Engineer: The target is a DUF2218 domain-containing protein from an unclassified Shimia, possibly a single domain of it. Its sequence is MTSLSQTTILSPKARGYVTQLTQHFGHKIRVEHVESESECTAVFHFSAGTAHVRADEKSLTLSARAATVGQLRQVEDIIGAHLERFAFREDLRVVWSEENSIE

The starting binder is a nanobody, numbered sequentially along its chain: QVQLQESGGGLVQAGGSLRLSCAASGNIYNIYNMGWYRQAPGKERELVASIDSLGDADYADSVKGRFTISRDNAKNTVYLQMNSLKPEDTAVYYCAAEADYPFDEDDAYPRVENYWGQGTQVTVSS

Where does it sit?

Analyst: On a mostly helical site, where the target's aromatic Phe25, His82, Phe86 and Phe88 lie among the basic Lys13, Lys28, Arg85 and Arg89. All structures and effects here come from comparing computed predictions, not from measurement. Each round mutates the template, the best binder so far.

Engineer: Is Glu98Asp+Asp100Gln, in CDR3, expected to keep, gain or lose binding?

Analyst: It is likely to lose a great deal. Glu98 grazes the target's Arg85, while Asp100 hydrogen-bonds to its His24. With one acid shortened and the other replaced by an amide, no reliable pose emerges, and the blame cannot be divided.

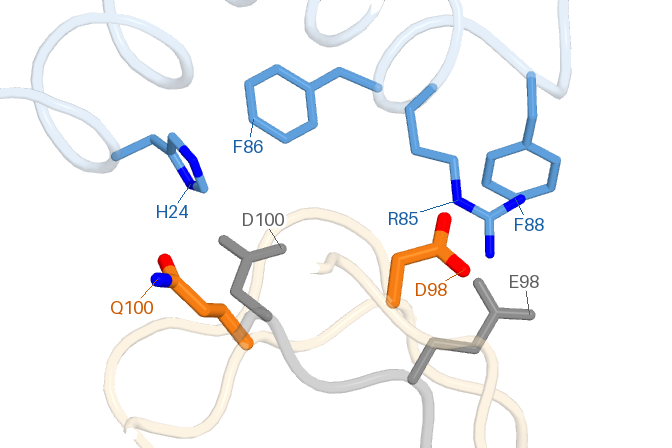
Glu98Asp+Asp100Gln near the target's His24, Arg85, Phe86 and Phe88, with old side chains gray, new ones orange and target residues blue. In every panel, a dashed line is a polar contact in that particular model; the text goes by what most predictions agree on, which may be fewer bonds.

Engineer: What happens with Tyr32His+Pro110Val?

Analyst: Binding probably deteriorates sharply. Tyr32 in CDR1 rests on the target's Arg85, Phe86 and Phe88, and Pro110 in CDR3 on its Ala81, His82 and Arg85. The variant has no dependable placement; the smaller ring or the loss of proline's rigidity could be responsible.

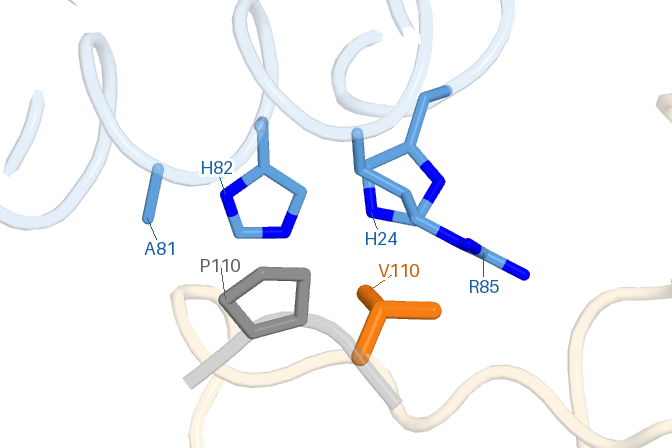
Pro110Val, laid onto the earlier pose, by the target's His24, Ala81, His82 and Arg85.

Engineer: Does Asp52Glu+Pro110Ile strengthen binding?

Analyst: No, predicted binding gets far weaker, again without a trustworthy pose. Asp52 in CDR2 forms a salt bridge with the target's Arg89, which a longer acid might misalign. Pro110 is also replaced, so neither mutation is isolated.

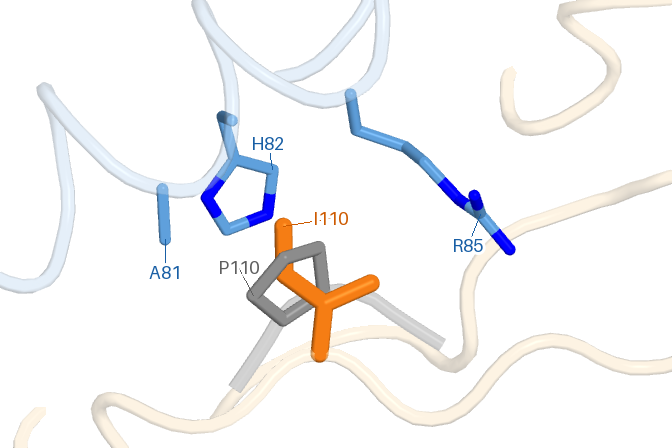
Pro110Ile by the target's Ala81, His82 and Arg85.

Engineer: Comment on whether Tyr32Gln favours or disfavours binding.

Analyst: It is predicted to favour binding. Glutamine gives up the ring's contacts with the target's Arg85 and Phe88, keeps Phe86, and hydrogen-bonds to Gln20. The binder's Tyr29 also settles against the target's His24. These additions may outweigh the lost packing. This becomes the template.

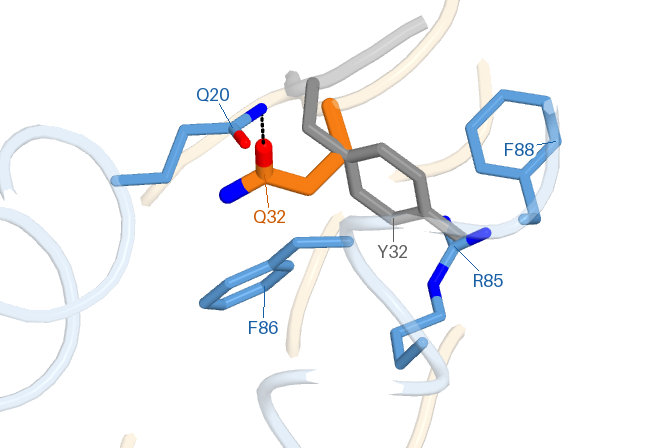
Tyr32Gln among the target's Gln20, Arg85, Phe86 and Phe88.

Engineer: Should Asn30Ser+Pro102Tyr keep, gain or lose binding?

Analyst: A large loss is likely. Asn30 in CDR1 only brushes the target's Gln23 and His24, and Pro102 in CDR3 its Lys28, yet the variant finds no convincing pose. Such light contacts do not explain that; loop shape might.

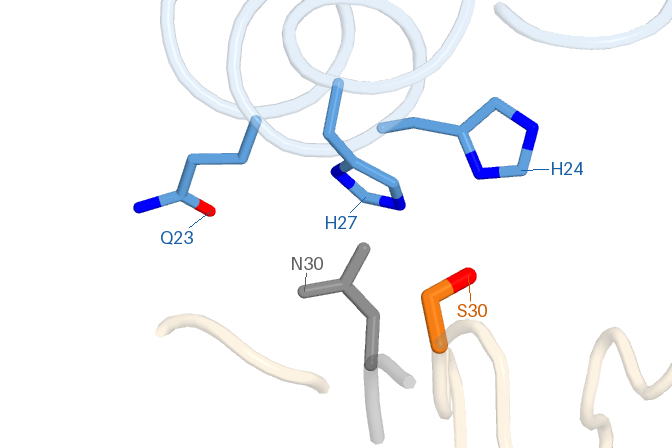
Asn30Ser near the target's Gln23, His24 and His27.

Engineer: What happens when CDR2 carries Asp56Tyr?

Analyst: Binding probably stays level. Tyrosine loses the salt bridge to the target's Lys13 and a backbone hydrogen bond to Arg89, but still lies against Lys13. A ring along the lysine chain may compensate. The template keeps Asp56.

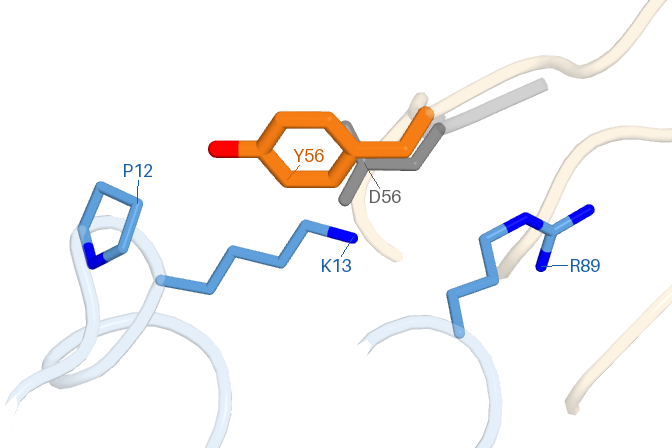
Asp56Tyr near the target's Pro12, Lys13 and Arg89.

Engineer: Does Ala57Thr+Ala108Ile strengthen binding?

Analyst: Yes, it is predicted to. Position 57 in CDR2 hardly meets the target's Arg89 either way. Position 108 in CDR3 still contacts the target's Ile78, now with more hydrophobic surface, a plausible but unisolated cause. Meanwhile the binder's Asp100 leaves the target's His24 for a salt bridge with Arg85, and its Glu105 slips off the target's Phe46. Both mutations join the template.

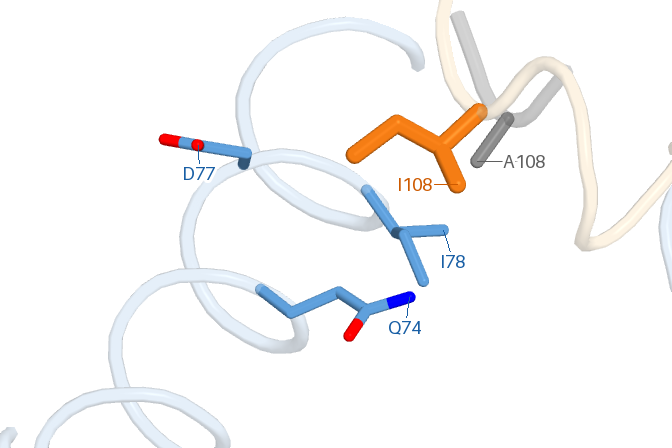
Ala108Ile by the target's Gln74, Asp77 and Ile78.

Engineer: Does the reversal, Gln32Tyr, favour or disfavour binding?

Analyst: It strongly disfavours predicted binding. Tyrosine regains the target's Phe88 and hydrogen-bonds to Arg85, but the Gln20 bond goes. The binder's Asp100 loses its Arg85 bridge, and CDR2 loses contacts with the target's Tyr17 and Arg89. The ring may unsettle its neighbours in this setting.

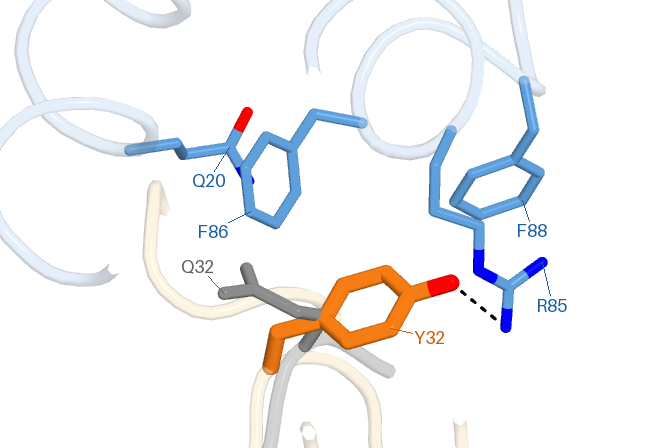
Gln32Tyr among the target's Gln20, Arg85, Phe86 and Phe88.

Engineer: Is Gln32Tyr+Val112Pro expected to keep, gain or lose binding?

Analyst: It is likely to lose heavily. Tyr32 exchanges the bond to the target's Gln20 for one to the Phe86 backbone, while Pro112 in CDR3 scarcely reaches the target's Arg85, where valine packs. Tyrosine alone already fares this badly, so proline's share is unclear.

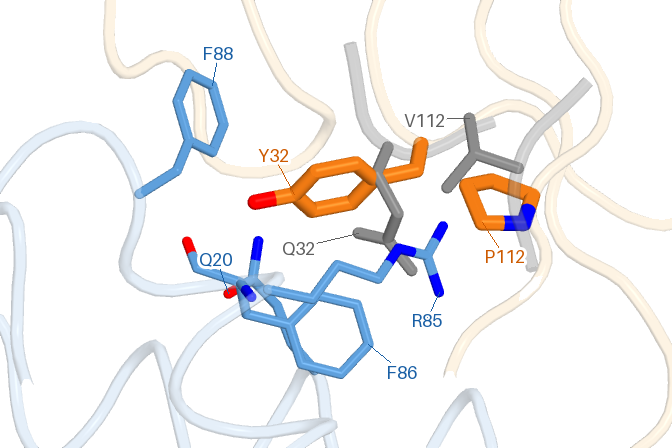
Gln32Tyr+Val112Pro by the target's Gln20, Arg85, Phe86 and Phe88.

Engineer: What happens with Val112Pro+Glu113Ile?

Analyst: Binding probably deteriorates. Proline again makes only glancing contact with the target's Arg85, and neither residue at CDR3 position 113 steadily touches the target. Either mutation could account for the decline.

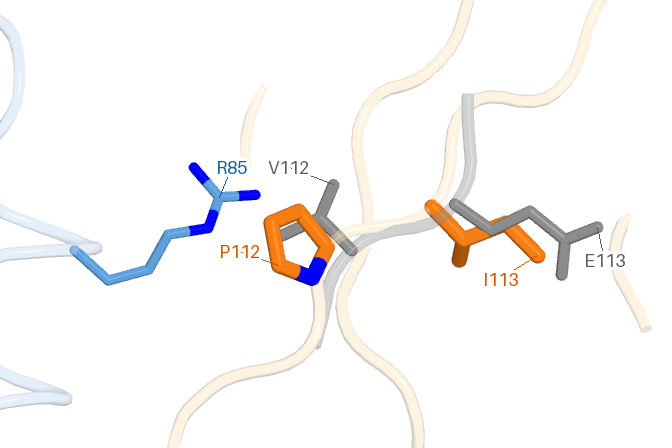
Val112Pro+Glu113Ile near the target's Arg85.

Engineer: Does Glu113Ile alone strengthen binding?

Analyst: No, modelled binding gets weaker, so this mutation could explain the previous round. The position stays off the interface, but the binder's Asp100 shifts from the target's Arg85 back to His24. The effect seems indirect, perhaps through loop shape or less negative charge near a basic site.

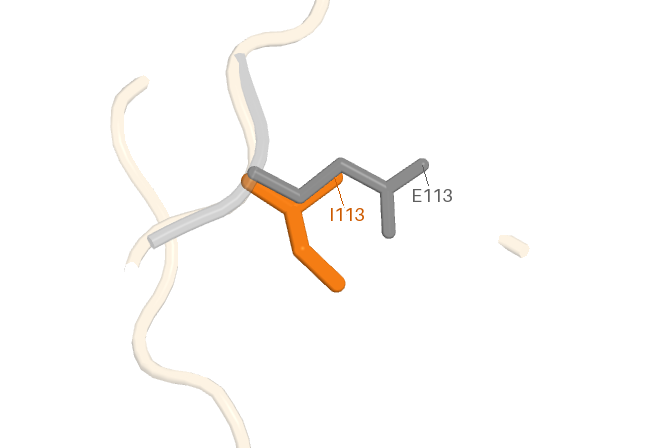
Glu113Ile, with no target residue close enough to draw.

Engineer: Comment on whether Gln32Tyr+Tyr101Glu favours or disfavours binding.

Analyst: It is predicted to do neither. Tyr32 retains only the contact with the target's Phe86, and CDR3 position 101 skims the target's His24 before and after. Glu101 apparently offsets the tyrosine's penalty, though the contacts do not show how. The template stands.

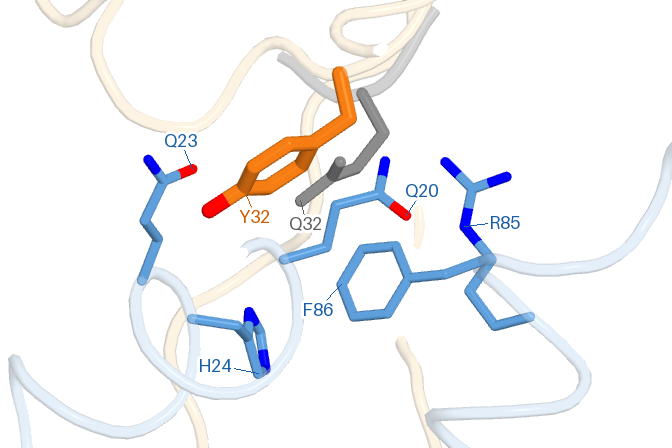
Gln32Tyr by the target's Gln20, Gln23, His24, Arg85 and Phe86.

Engineer: Should Asp100Leu+Tyr101Glu keep, gain or lose binding?

Analyst: It is likely to keep it. Leucine gives up the salt bridge to the target's Arg85 and nestles against His24 and Phe86, while Glu101 stays peripheral. Nonpolar packing may roughly repay the lost charge pair. Neither mutation is adopted.

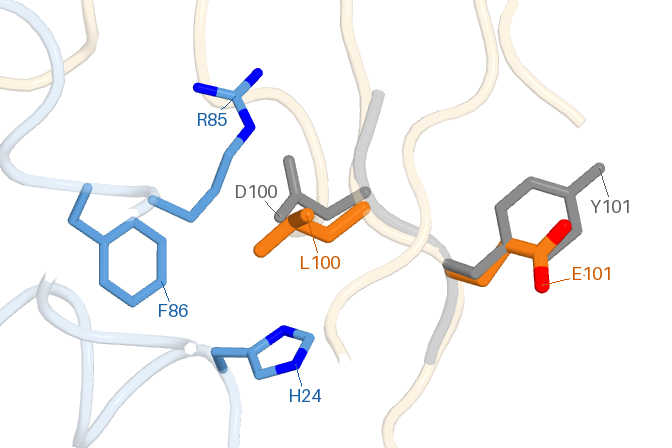
Asp100Leu+Tyr101Glu near the target's His24, Arg85 and Phe86.

Engineer: What happens with Pro110Tyr?

Analyst: Binding probably deteriorates greatly. Tyrosine reaches the target's His24 and Phe86 but leaves Ala81, and the binder's Tyr109 loses its hydrogen bond to the target's Asp77. Together with the valine and isoleucine variants, this suggests that compact, rigid proline holds the loop against the helix.

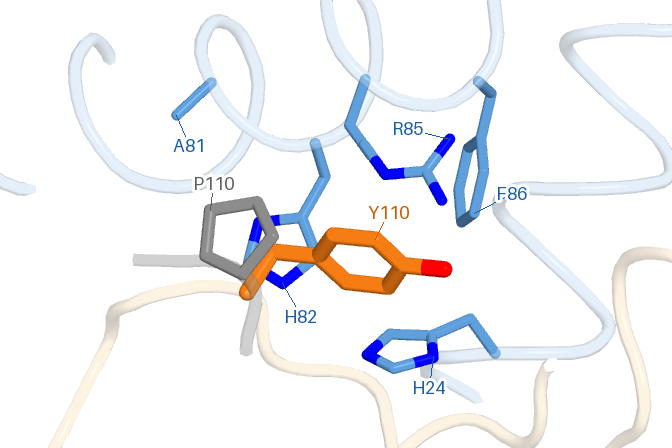
Pro110Tyr among the target's His24, Ala81, His82, Arg85 and Phe86.

Engineer: Does Gln32Tyr+Asp100Leu strengthen binding?

Analyst: Yes, in the prediction it does. Tyr32 covers the target's Arg85, Phe86 and Phe88, and Leu100 its His24, Arg85 and Phe86. The bond to the target's Gln20 disappears, as do the Arg85 salt bridges from the binder's Asp100 and Glu98. Since tyrosine alone is much worse, leucine makes the difference beside it, perhaps by completing a hydrophobic cluster around Phe86. The pair enters the template.

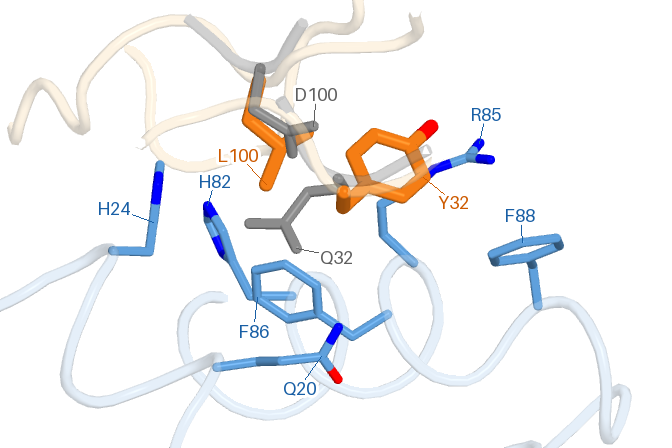
Gln32Tyr+Asp100Leu among the target's Gln20, His24, Arg85, Phe86 and Phe88.

Engineer: Does Val112Pro by itself favour or disfavour binding?

Analyst: Neither, by prediction. On this template proline lies against the target's Arg85 as valine does, and the binder's Leu54 picks up the target's Lys13. Either small nonpolar side chain seems adequate here. Valine stays.

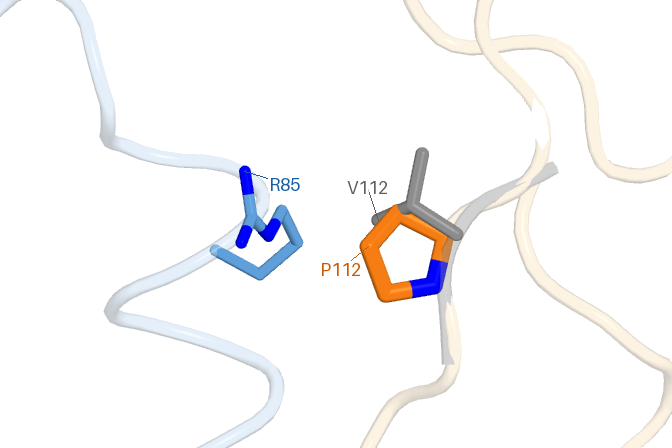
Val112Pro beside the target's Arg85.

Engineer: Is Met34Thr+Ser53Ala expected to keep, gain or lose binding?

Analyst: It is likely to keep it. Position 34 in CDR1 has no lasting target contact. In CDR2, alanine replaces serine's hydrogen bond to the target's Gln20 with packing, and Leu54 takes over from Asp56 in packing against the target's Lys13. That hydrogen bond looks dispensable. The template is unchanged.

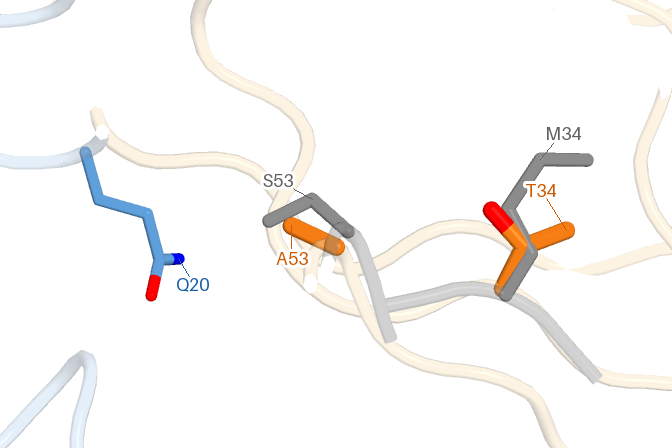
Met34Thr+Ser53Ala near the target's Gln20.

Engineer: Which design is best overall?

Analyst: The one carrying Ala57Thr+Asp100Leu+Ala108Ile, with Tyr32 restored. It is predicted to bind far better than the start, with a confidently modelled interface. Its sequence is QVQLQESGGGLVQAGGSLRLSCAASGNIYNIYNMGWYRQAPGKERELVASIDSLGDTDYADSVKGRFTISRDNAKNTVYLQMNSLKPEDTAVYYCAAEALYPFDEDDIYPRVENYWGQGTQVTVSS

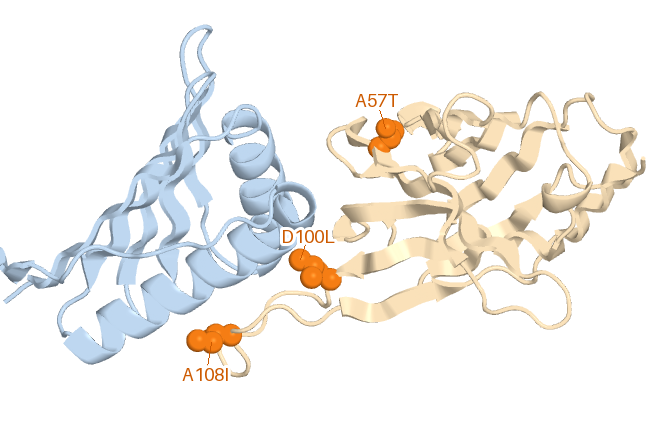
The final complex, with the target pale blue, the binder pale orange and side chains differing from the start as orange spheres.

Engineer: What does this target want from a binder?

Analyst: The predictions favour hydrophobic cover on its helices, with polar contacts alongside. The binder's aromatic Tyr32 and aliphatic Leu100 share the target's Phe86, compact Pro110 sits on Ala81, His82 and Arg85, and Ile108, introduced together with Thr57, meets Ile78. The binder's Phe103, never varied, fills a patch including the target's Phe25, Ile29 and Phe46.

On the polar side, the binder's Asn33, Ser50 and acidic Asp52 hold the target's Arg89, while its Glu105 and Tyr109 hydrogen-bond to the target's Ser47 and Asp77. Binder positions 53, 56 and 112 tolerate the alternatives tried.

The predictions argue against replacing the binder's Pro110, putting isoleucine in place of Glu113, or assuming that lightly contacting loop residues are free to change. They also favour choosing positions 32 and 100 together: glutamine does better than tyrosine beside Asp100, while tyrosine with Leu100 does best.